Client: An arginine on the target, a bAvd-like domain-containing protein from Oceanospirillales, meets both chains of my antibody Fv.

The target is: MGGSQFILRQKLEDFSFYFFPIIDRFPTREKWALCSQIKNCVYRLMRRCIQVEKSRDKRRFAFEMDVDMELLRYLIRLAHKSRYLNSKRLQTVSQKVGELGRILGGMLRSFGVQP

The starting design is: VH: QVQLPESGPRLVKPSETLSLTCSVSGESISALFTMWTWIRQHPGKGLEWIGNINSNGNTYYSPSLKTRLTISIDTSKNQFYLRLNSATAADTAVYYCARFGSGASRVLLGSAGMDVWGQGTTVTVSS VL: DIVMTQSPLSLPVTPGEPASISCRSSQSLVDSDGKSSLDWYLQKPGQSPQLLIYLVSNRASGVPDRFSGSGSGTYFTLKISRVEAEDVGVYYCMQMIQDPMTFGQGTKVEIK

Predicted complex (target, then binder):
């Protein structure tokens, strides 16, 4: 039925519990920049899941989630390029984001949104 | 080239609200790693940070002002705003807006810190 | 609040000679990556402030190489290797390690 947005929201929550403690250890000057952008991006993805659940305009919110997922991938690459994530941590985070992306991809296809 | 003209009333009566607008041109106010900043300079004195806002609406206020202070953003107008309630003569200053890049934004922008400033606008609080 | 203390507060200079301004913070400005969050700004007469140096030692775009910054932790120095007439104005250090962001009192550089 509408289970994929529920699953995605749960996985986003799990991701935040894993990743937010990691980014909280980045340099304090990132609190106002990279860390804020990552947290807001993840929170916005969670909000979009709820909006997909409750709104008639499901396709619009699902498309906005696809955009935010690409932003999240970019922010993580930037954290690694800035040397805040080593290669081992990047691999683990990327695997978790990959799972989120596969769930979102299925949801987009179910609404007829081109990924 | 980014420009940040400040605008608003230059004379404010005591107890009224000081309101200023910063109009951003040459760059989207939605830039990811940029905070939009208000700074003031009292007559004959140095610089005082007022607060920051980012494109997501997250605000960071000076503790000494935060009970009277609201900073807001309108991305559709490419503007951000300062409201300082209950103005007193101590609020008389030149007010600047600035673009503030921090952390990883340095890699993307080629510089960090408050690298673009408005021309400043003098606000006098007087009866 | 982190108090930023500059020395000297007034610095008369002769063109062509070196100049040095110090900035001391009441707490360490060292961040978790080992870098100190200290910037330098110049306000020329009648102008808005402009960024000179970010993160202790990095010159902002367009800033001449006669300007250099150094220091770490709680003590920082801005040096001008050969002062020019256009370098007059008030120099400010600023920390961004914690809220509120705070500036030094300023150092007024003027030609003797």
């Amino acid at each position: 039925m509408g289970g994929s947005q529920f699953i995605l929201r749960q996985k986003l929550e799990d991701f935040s519990f894993y990743f937010f403690p990691i980014i909280d250890r980045f340099p304090t000057r990132e609190k106002w920049a990279l860390c804020s952008q990552i947290k807001n991006c993840v929170y916005r993805l969670m909000r979009r899941c709820i909006q997909v659940e409750k709104s008639r305009d499901k396709r619009r919110f699902a498309f906005e989630m696809d955009v935010d997922m690409e932003l999240l991938r970019y922010l993580i690459r930037l954290a690694h390029k800035s040397r805040y994530l080593n290669s081992k941590r990047l691999q683990t985070v990327s695997q978790k984001v990959g799972e989120l992306g596969r769930i979102l991809g299925g949801m987009l296809r179910s609404f007829g949104v081109q990924p | 080239q980014v420009q940040l003209p400040e605008s608003g009333p230059r004379l404010v009566k005591p107890s009224e609200t000081l309101s200023l607008t910063c109009s951003v041109s040459g760059e989207s106010i939605s830039a990811l790693f940029t905070m939009w900043t208000w700074i003031r300079q009292h007559p004959g004195k140095g610089l005082e940070w007022i607060g920051n806002i980012n494109s997501n609406g997250n605000t960071y206020y000076s503790p000494s002002l935060k009970t009277r202070l609201t900073i807001s953003i309108d991305t559709s107008k490419n503007q951000f705003y300062l409201r300082l309630n209950s103005a007193t003569a101590a609020d008389t200053a030149v007010y600047y807006c600035a673009r503030f890049g921090s952390g990883a934004s340095r890699v993307l922008l080629g510089s960090a810190g408050m690298d673009v400033w408005g021309q400043g606008t003098t606000v006098t609080v007087s009866s | 609040d982190i108090v930023m203390t500059q020395s000297p507060l007034s610095l008369p200079v002769t063109p062509g000679e070196p100049a040095s301004i110090s900035c001391r913070s009441s707490q360490s400005l060292v961040d978790s990556d080992g870098k100190s969050s200290l910037d330098w700004y110049l306000q020329k007469p009648g102008q808005s402030p402009q960024l000179l140096i970010y993160l202790v030692s990095n010159r902002a775009s367009g800033v001449p190489d006669r300007f250099s910054g150094s220091g770490s932790g709680t003590y920082f120095t801005l040096k001008i290797s050969r002062v020019e007439a256009e370098d007059v104005g008030v120099y400010y250090c600023m920390q961004m390690i914690q809220d509120p962001m705070t500036f030094g009192q300023g150092t007024k550089v003027e030609i003797k």

Consultant: That is Arg29, paired with L:Asp31 and L:Asp33. Nearby, H:Met35 and H:Tyr60 rest against Trp32, while H:Phe33 and H:Ala104 cover Leu34 and Leu78. H: and L: mark the heavy and light chains, numbered sequentially; unprefixed residues are the target's. All structures and outcomes here are computed, not measured, and may be mistaken.

Client: How would glutamine in place of H:Leu32, methionine in place of H:Tyr60 and tryptophans in place of H:Phe33 and H:Ser102 change engagement?

Consultant: They weaken predicted engagement greatly. H:Trp33 keeps Leu75 but loses Leu34, Gln37 and Leu78. The other positions retain their contacts, so the larger ring may fit poorly.

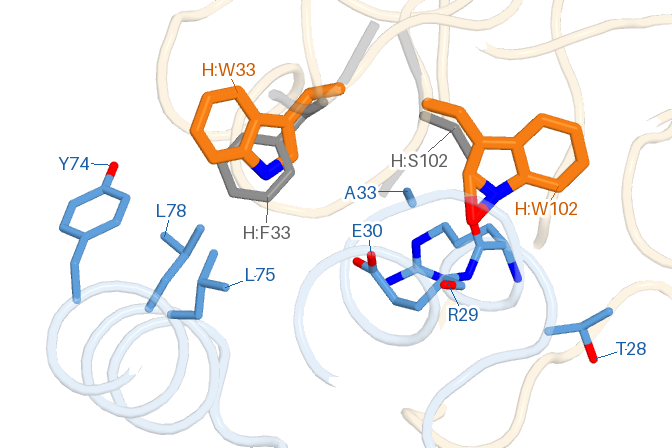
Tryptophans in place of H:Phe33 and H:Ser102 near Leu75 and Arg29, with old side chains gray, new ones orange and target residues blue. Each close-up shows one of several predicted models, with close polar atoms joined by dashes; a bond that most other predictions lack is treated as absent in the text.

Client: With asparagines in place of H:Leu32 and L:Asp31, glutamate in place of H:Asn56 and tyrosine in place of H:Ala104, is binding tightened or loosened?

Consultant: Much loosened, by the look of the prediction, and no reliable pose emerges. Tyrosine may crowd Leu34 and Leu78, and L:Asn31 lacks the charge that attracted Arg29.

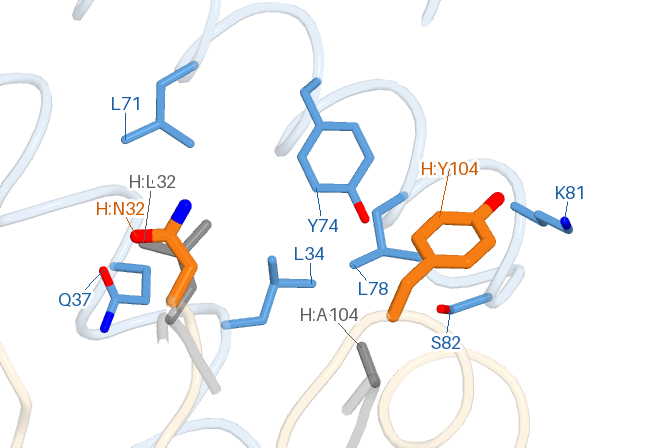
Tyrosine in place of H:Ala104 and asparagine in place of H:Leu32, overlaid on the earlier pose near Leu78 and Gln37.

Client: Is serine in place of H:Leu32, with tyrosine in place of L:Gln98, likely to strengthen binding?

Consultant: No, it is predicted to weaken it. Serine gives up the packing and backbone hydrogen bond with Gln37, a plausible cause, since neither residue at L:98 holds the target.

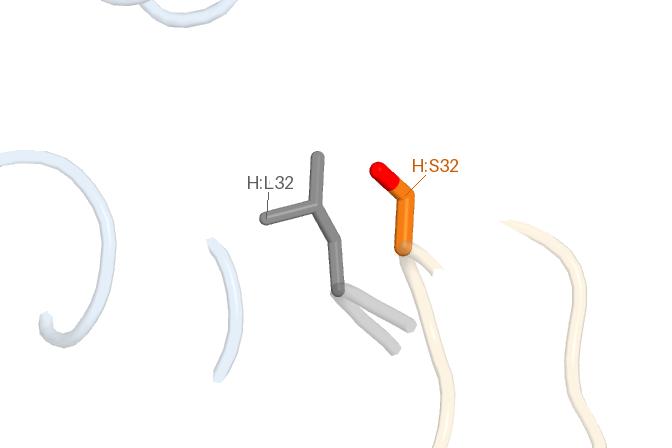
Serine in place of H:Leu32, with the old binder overlaid on the new pose.

Client: How does glutamate in place of L:Lys35, with leucine in place of L:Asp99, stack up against the working design?

Consultant: Roughly level in predicted binding, so neither stays. Leucine settles against Trp32 and the third heavy loop gains hydrogen bonds to Glu30, perhaps offsetting the loss of both Arg29 salt bridges.

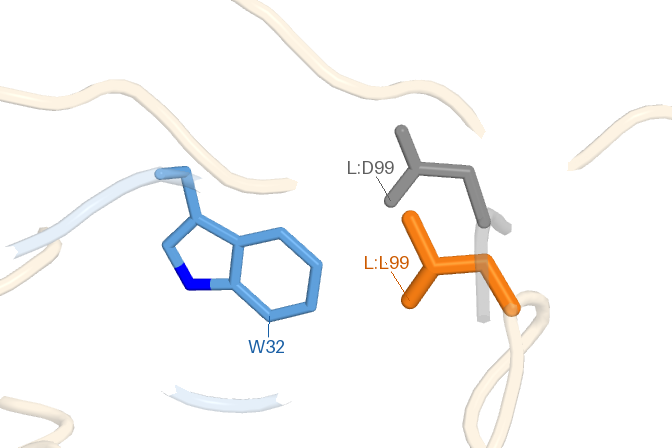
Leucine in place of L:Asp99, beside Trp32.

Client: Up, down or flat: binding after threonine in place of L:Ser32 and asparagine in place of L:Asp99?

Consultant: Flat, as modelled. Threonine keeps serine's hydrogen bond to the Arg25 backbone and adds one to Phe26's, without evident benefit. Asparagine loses only a glancing touch on Trp32.

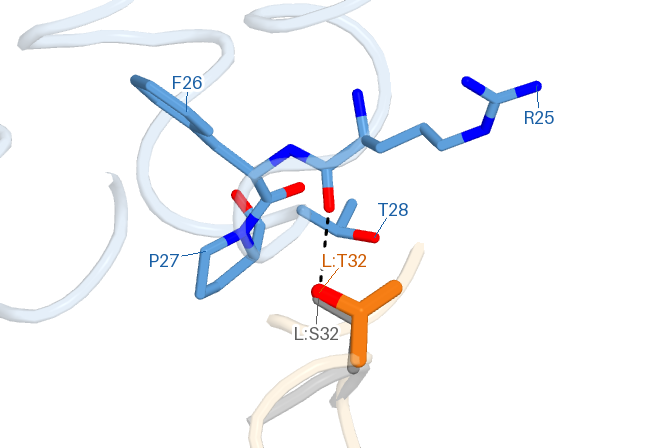
Threonine in place of L:Ser32, near Arg25 and Phe26.

Client: How would you describe the impact of glycine in place of L:Ser32 and threonine in place of L:Asp99?

Consultant: Negligible, the prediction suggests. The Arg25 hydrogen bond and both Arg29 salt bridges go, while threonine meets Trp32 and Glu30 gains hydrogen bonds, possibly an even trade.

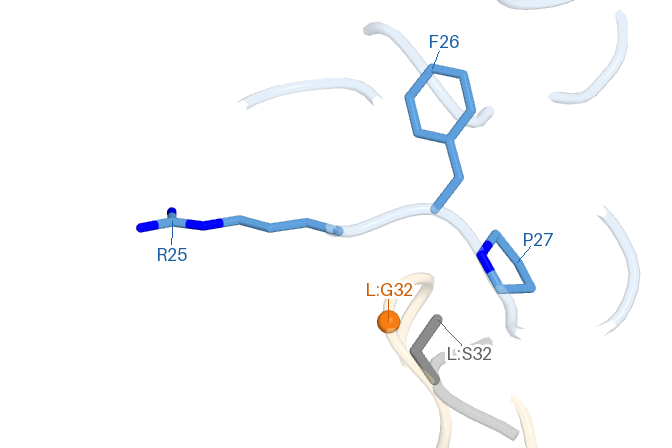
Glycine in place of L:Ser32, near Arg25 and Pro27.

Client: How would proline in place of H:Leu32 and serine in place of H:Tyr60 change engagement?

Consultant: They leave computed engagement about unchanged. Proline only grazes Gln37 and serine lets go of Trp32. H:Asn58 moves against Trp32 and the L:Ile97 backbone bonds to Thr28, which may compensate.

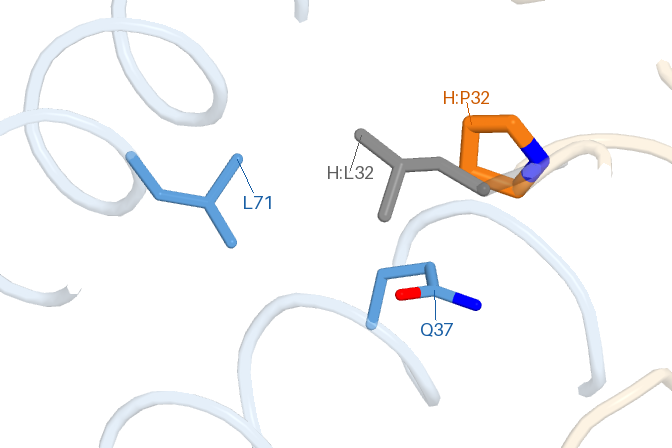
Proline in place of H:Leu32, near Gln37 and Leu71.

Client: With isoleucines in place of H:Ser102 and L:Asp31, phenylalanine in place of H:Leu108 and lysine in place of L:Ser32, is binding tightened or loosened?

Consultant: Sharply loosened in the prediction, with no trustworthy placement. Isoleucine side chains cannot supply hydrogen bonds around Thr28 and Arg29, though any of these mutations could be responsible.

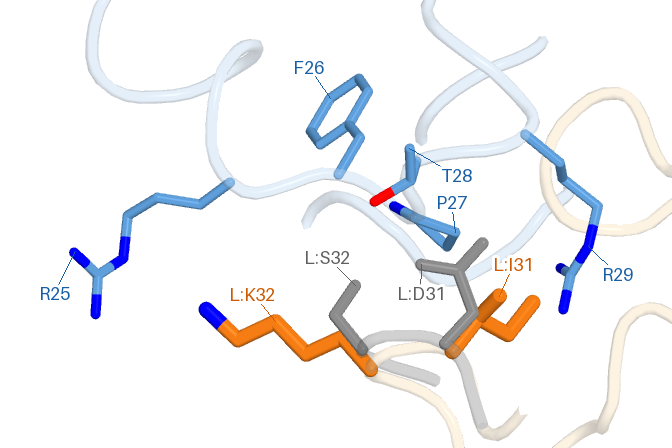
Isoleucine in place of L:Asp31 and lysine in place of L:Ser32, overlaid on the earlier pose along Arg25 to Arg29.

Client: Is serine in place of H:Asn58, with tyrosine in place of L:Asp31, likely to strengthen binding?

Consultant: No, expected binding is far weaker and the pose uncertain. H:Asn58 hydrogen-bonds to Ser36 and Asn40, and L:Asp31 to Thr28 and Arg29. Serine may be too short, or tyrosine too bulky, to substitute.

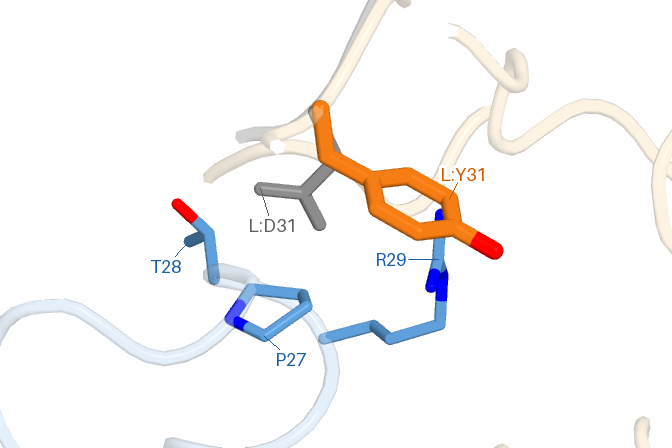
Tyrosine in place of L:Asp31, overlaid on the earlier pose near Pro27, Thr28 and Arg29.

Client: How does aspartate in place of H:Tyr60, with valine in place of H:Ala104, stack up against the working design?

Consultant: Ahead on predicted binding, so this becomes the working design. Aspartate adds a hydrogen bond to Trp32, whose ring NH is a natural donor. Valine keeps alanine's contacts and also leans on Glu30, which gains hydrogen bonds from H:Ser102 and H:Gly103. Either mutation could explain the gain.

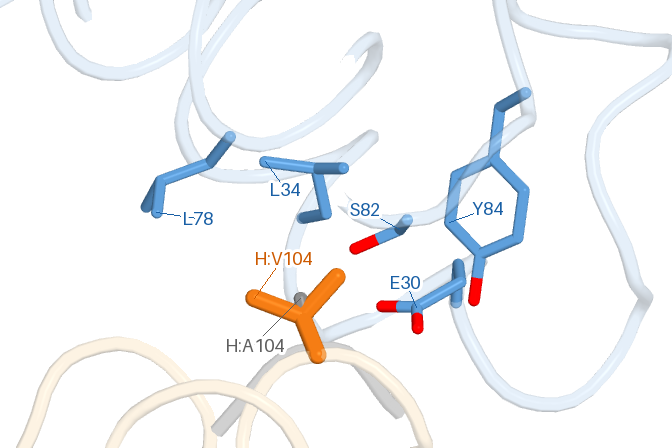
Valine in place of H:Ala104, among Glu30, Leu34 and Leu78.

Client: Up, down or flat after phenylalanine in place of H:Asn56 and valine in place of L:Ile97?

Consultant: Predicted binding is up, and both carry forward. The broad ring lies against Ser36, Gln37 and Asn40, which asparagine only brushes, and the L:Val97 backbone bonds to Thr28. Together these seem to outweigh H:Leu32's lost hydrogen bond to Gln37.

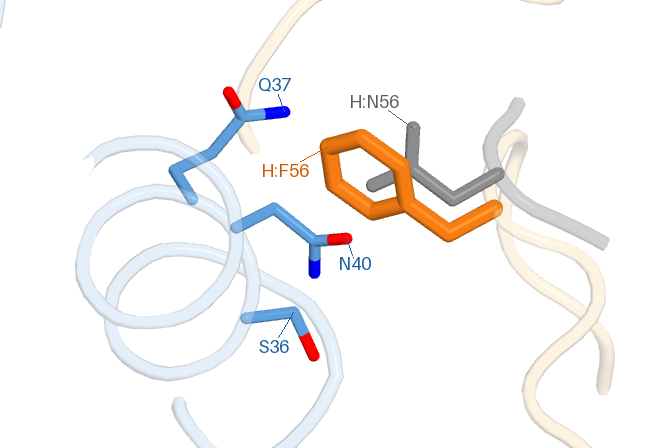
Phenylalanine in place of H:Asn56, beside Ser36, Gln37 and Asn40.

Client: What is the impact of methionine in place of H:Leu32, leucine in place of H:Gly101, serine in place of L:Asp33 and phenylalanine in place of L:Met96?

Consultant: Positive, as predicted, and all join the working design. L:Phe96 extends its packing from Arg29 to Thr28, H:Val104 reaches Tyr84, and H:Val107 reaches Leu78. Methionine keeps Gln37, serine keeps Tyr84 but releases Pro27, and H:Leu101 makes no lasting contact. Broader packing may explain this step, though no mutation is isolated.

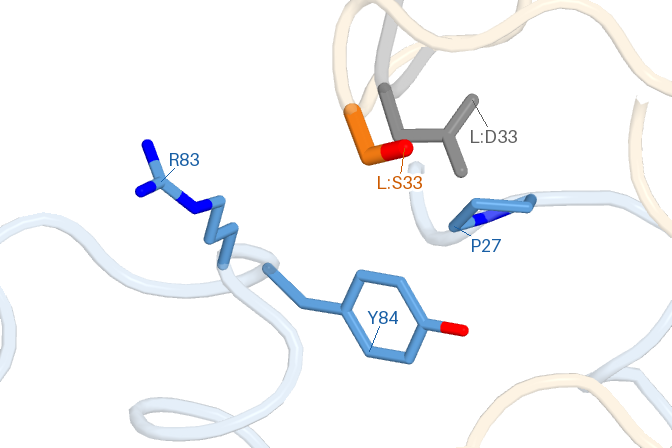
Serine in place of L:Asp33, near Pro27, Arg83 and Tyr84.

Client: How would alanine in place of H:Gly103 and threonine in place of H:Val104 change engagement?

Consultant: They weaken modelled engagement greatly. Alanine touches Arg29 but loses glycine's backbone bond to Glu30. Threonine adds a bond to Glu30 yet leaves Leu34 and Tyr84, suggesting that a hydroxyl suits this greasy patch poorly.

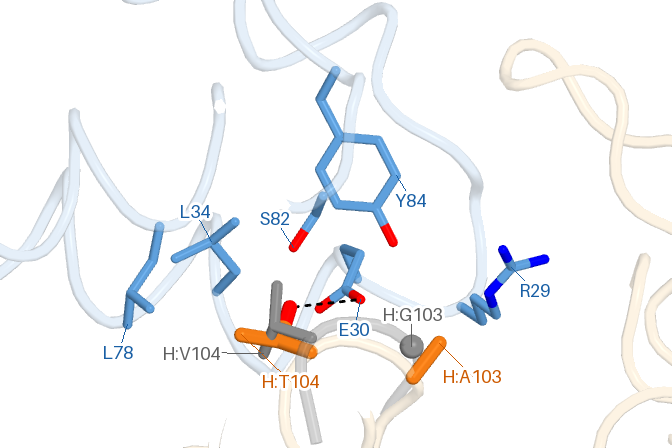
Threonine in place of H:Val104 and alanine in place of H:Gly103, near Arg29, Glu30 and Leu78.

Client: With leucines in place of H:Met32 and H:Gly113, is binding tightened or loosened?

Consultant: Much loosened, by prediction. H:Leu32 still meets Gln37, as in earlier working designs, so suspicion falls on H:Leu113. It loses glycine's faint touch on Arg29 and may distort the loop, since H:Phe100 leaves Arg29 and H:Ser102 loses its Glu30 bond.

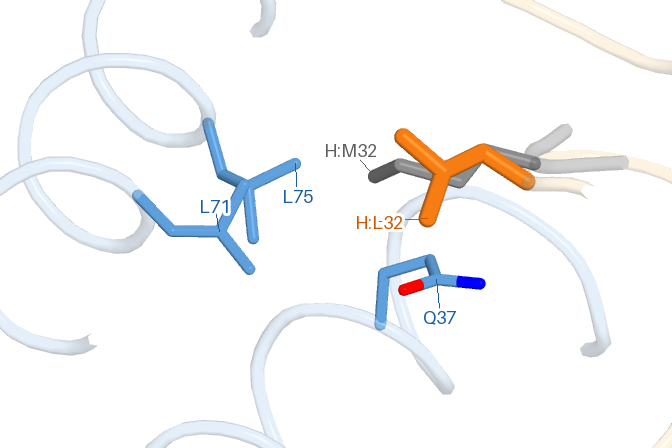
Leucine in place of H:Met32, near Gln37, Leu71 and Leu75.

Client: Is serine in place of H:Phe56, with tryptophan in place of H:Val104, likely to strengthen binding?

Consultant: No, predicted binding falls steeply. Serine merely skims Asn40, giving up the ring's packing. Tryptophan, probably too large for valine's niche, trades all of valine's contacts for Ser82.

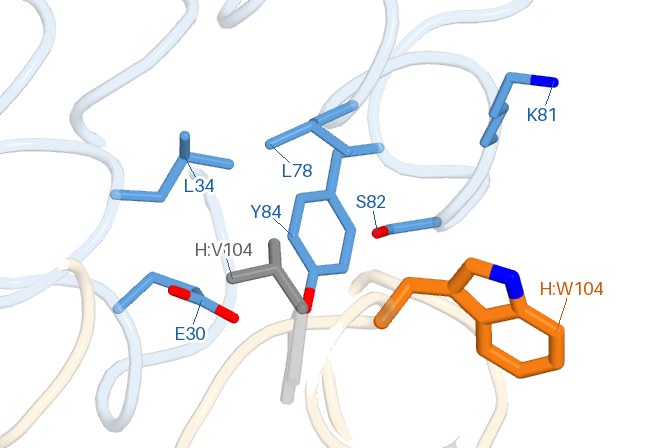
Tryptophan in place of H:Val104, with Glu30, Leu34, Leu78 and Ser82.

Client: How does tyrosine in place of H:Phe33, with arginine in place of H:Asn54, stack up?

Consultant: Far behind the working design in the prediction, without a dependable pose. Tyrosine would bring a hydroxyl among Leu34, Leu75 and Leu78, and arginine may disrupt asparagine's bonds to Ser36 and the Trp32 backbone.

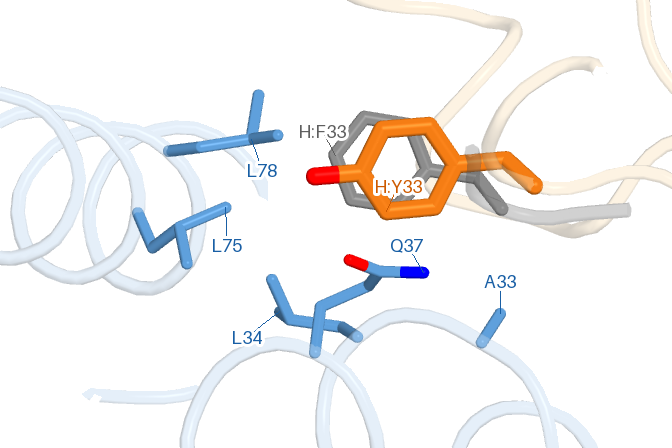
Tyrosine in place of H:Phe33, near Leu34, Gln37, Leu75 and Leu78.

Client: Which design is best overall?

Consultant: The working design, predicted to bind far better than the start, with a confidently modelled interface. It carries H:Met32, H:Phe56, H:Asp60, H:Leu101, H:Val104, L:Ser33, L:Phe96 and L:Val97.

Its sequence is: VH: QVQLPESGPRLVKPSETLSLTCSVSGESISAMFTMWTWIRQHPGKGLEWIGNINSFGNTDYSPSLKTRLTISIDTSKNQFYLRLNSATAADTAVYYCARFLSGVSRVLLGSAGMDVWGQGTTVTVSS VL: DIVMTQSPLSLPVTPGEPASISCRSSQSLVDSSGKSSLDWYLQKPGQSPQLLIYLVSNRASGVPDRFSGSGSGTYFTLKISRVEAEDVGVYYCMQFVQDPMTFGQGTKVEIK

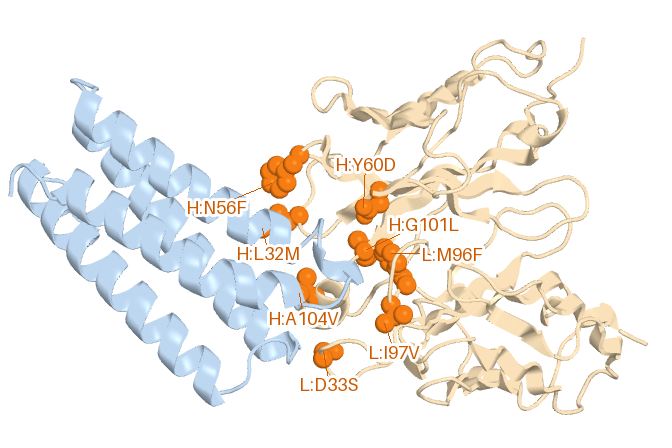
The final complex, with the target pale blue, the binder pale orange and changed side chains as orange spheres.

Client: What does this target want from a binder?

Consultant: The predictions favor snug nonpolar side chains over Leu34 and Leu78: phenylalanine at H:33 and valine at H:104. They favor aromatic rings at H:56, across Ser36, Gln37 and Asn40, and at L:96, against Thr28 and Arg29.

Compact polar residues complete the modelled interface. H:Asn54 and H:Asp60 hydrogen-bond to Trp32, H:Ser102 and the following backbone hold Glu30, and aspartates pair with Arg29 (L:Asp39) and Lys31 (H:Asp60 and L:Asp99). Modest changes at L:32 and L:99 appear tolerated.

The predictions discourage larger or more polar residues at H:33 and H:104, bulk at H:102, and replacing H:Gly103, H:Gly113 or L:Asp31. Every step combines mutations, so each preference remains an inference.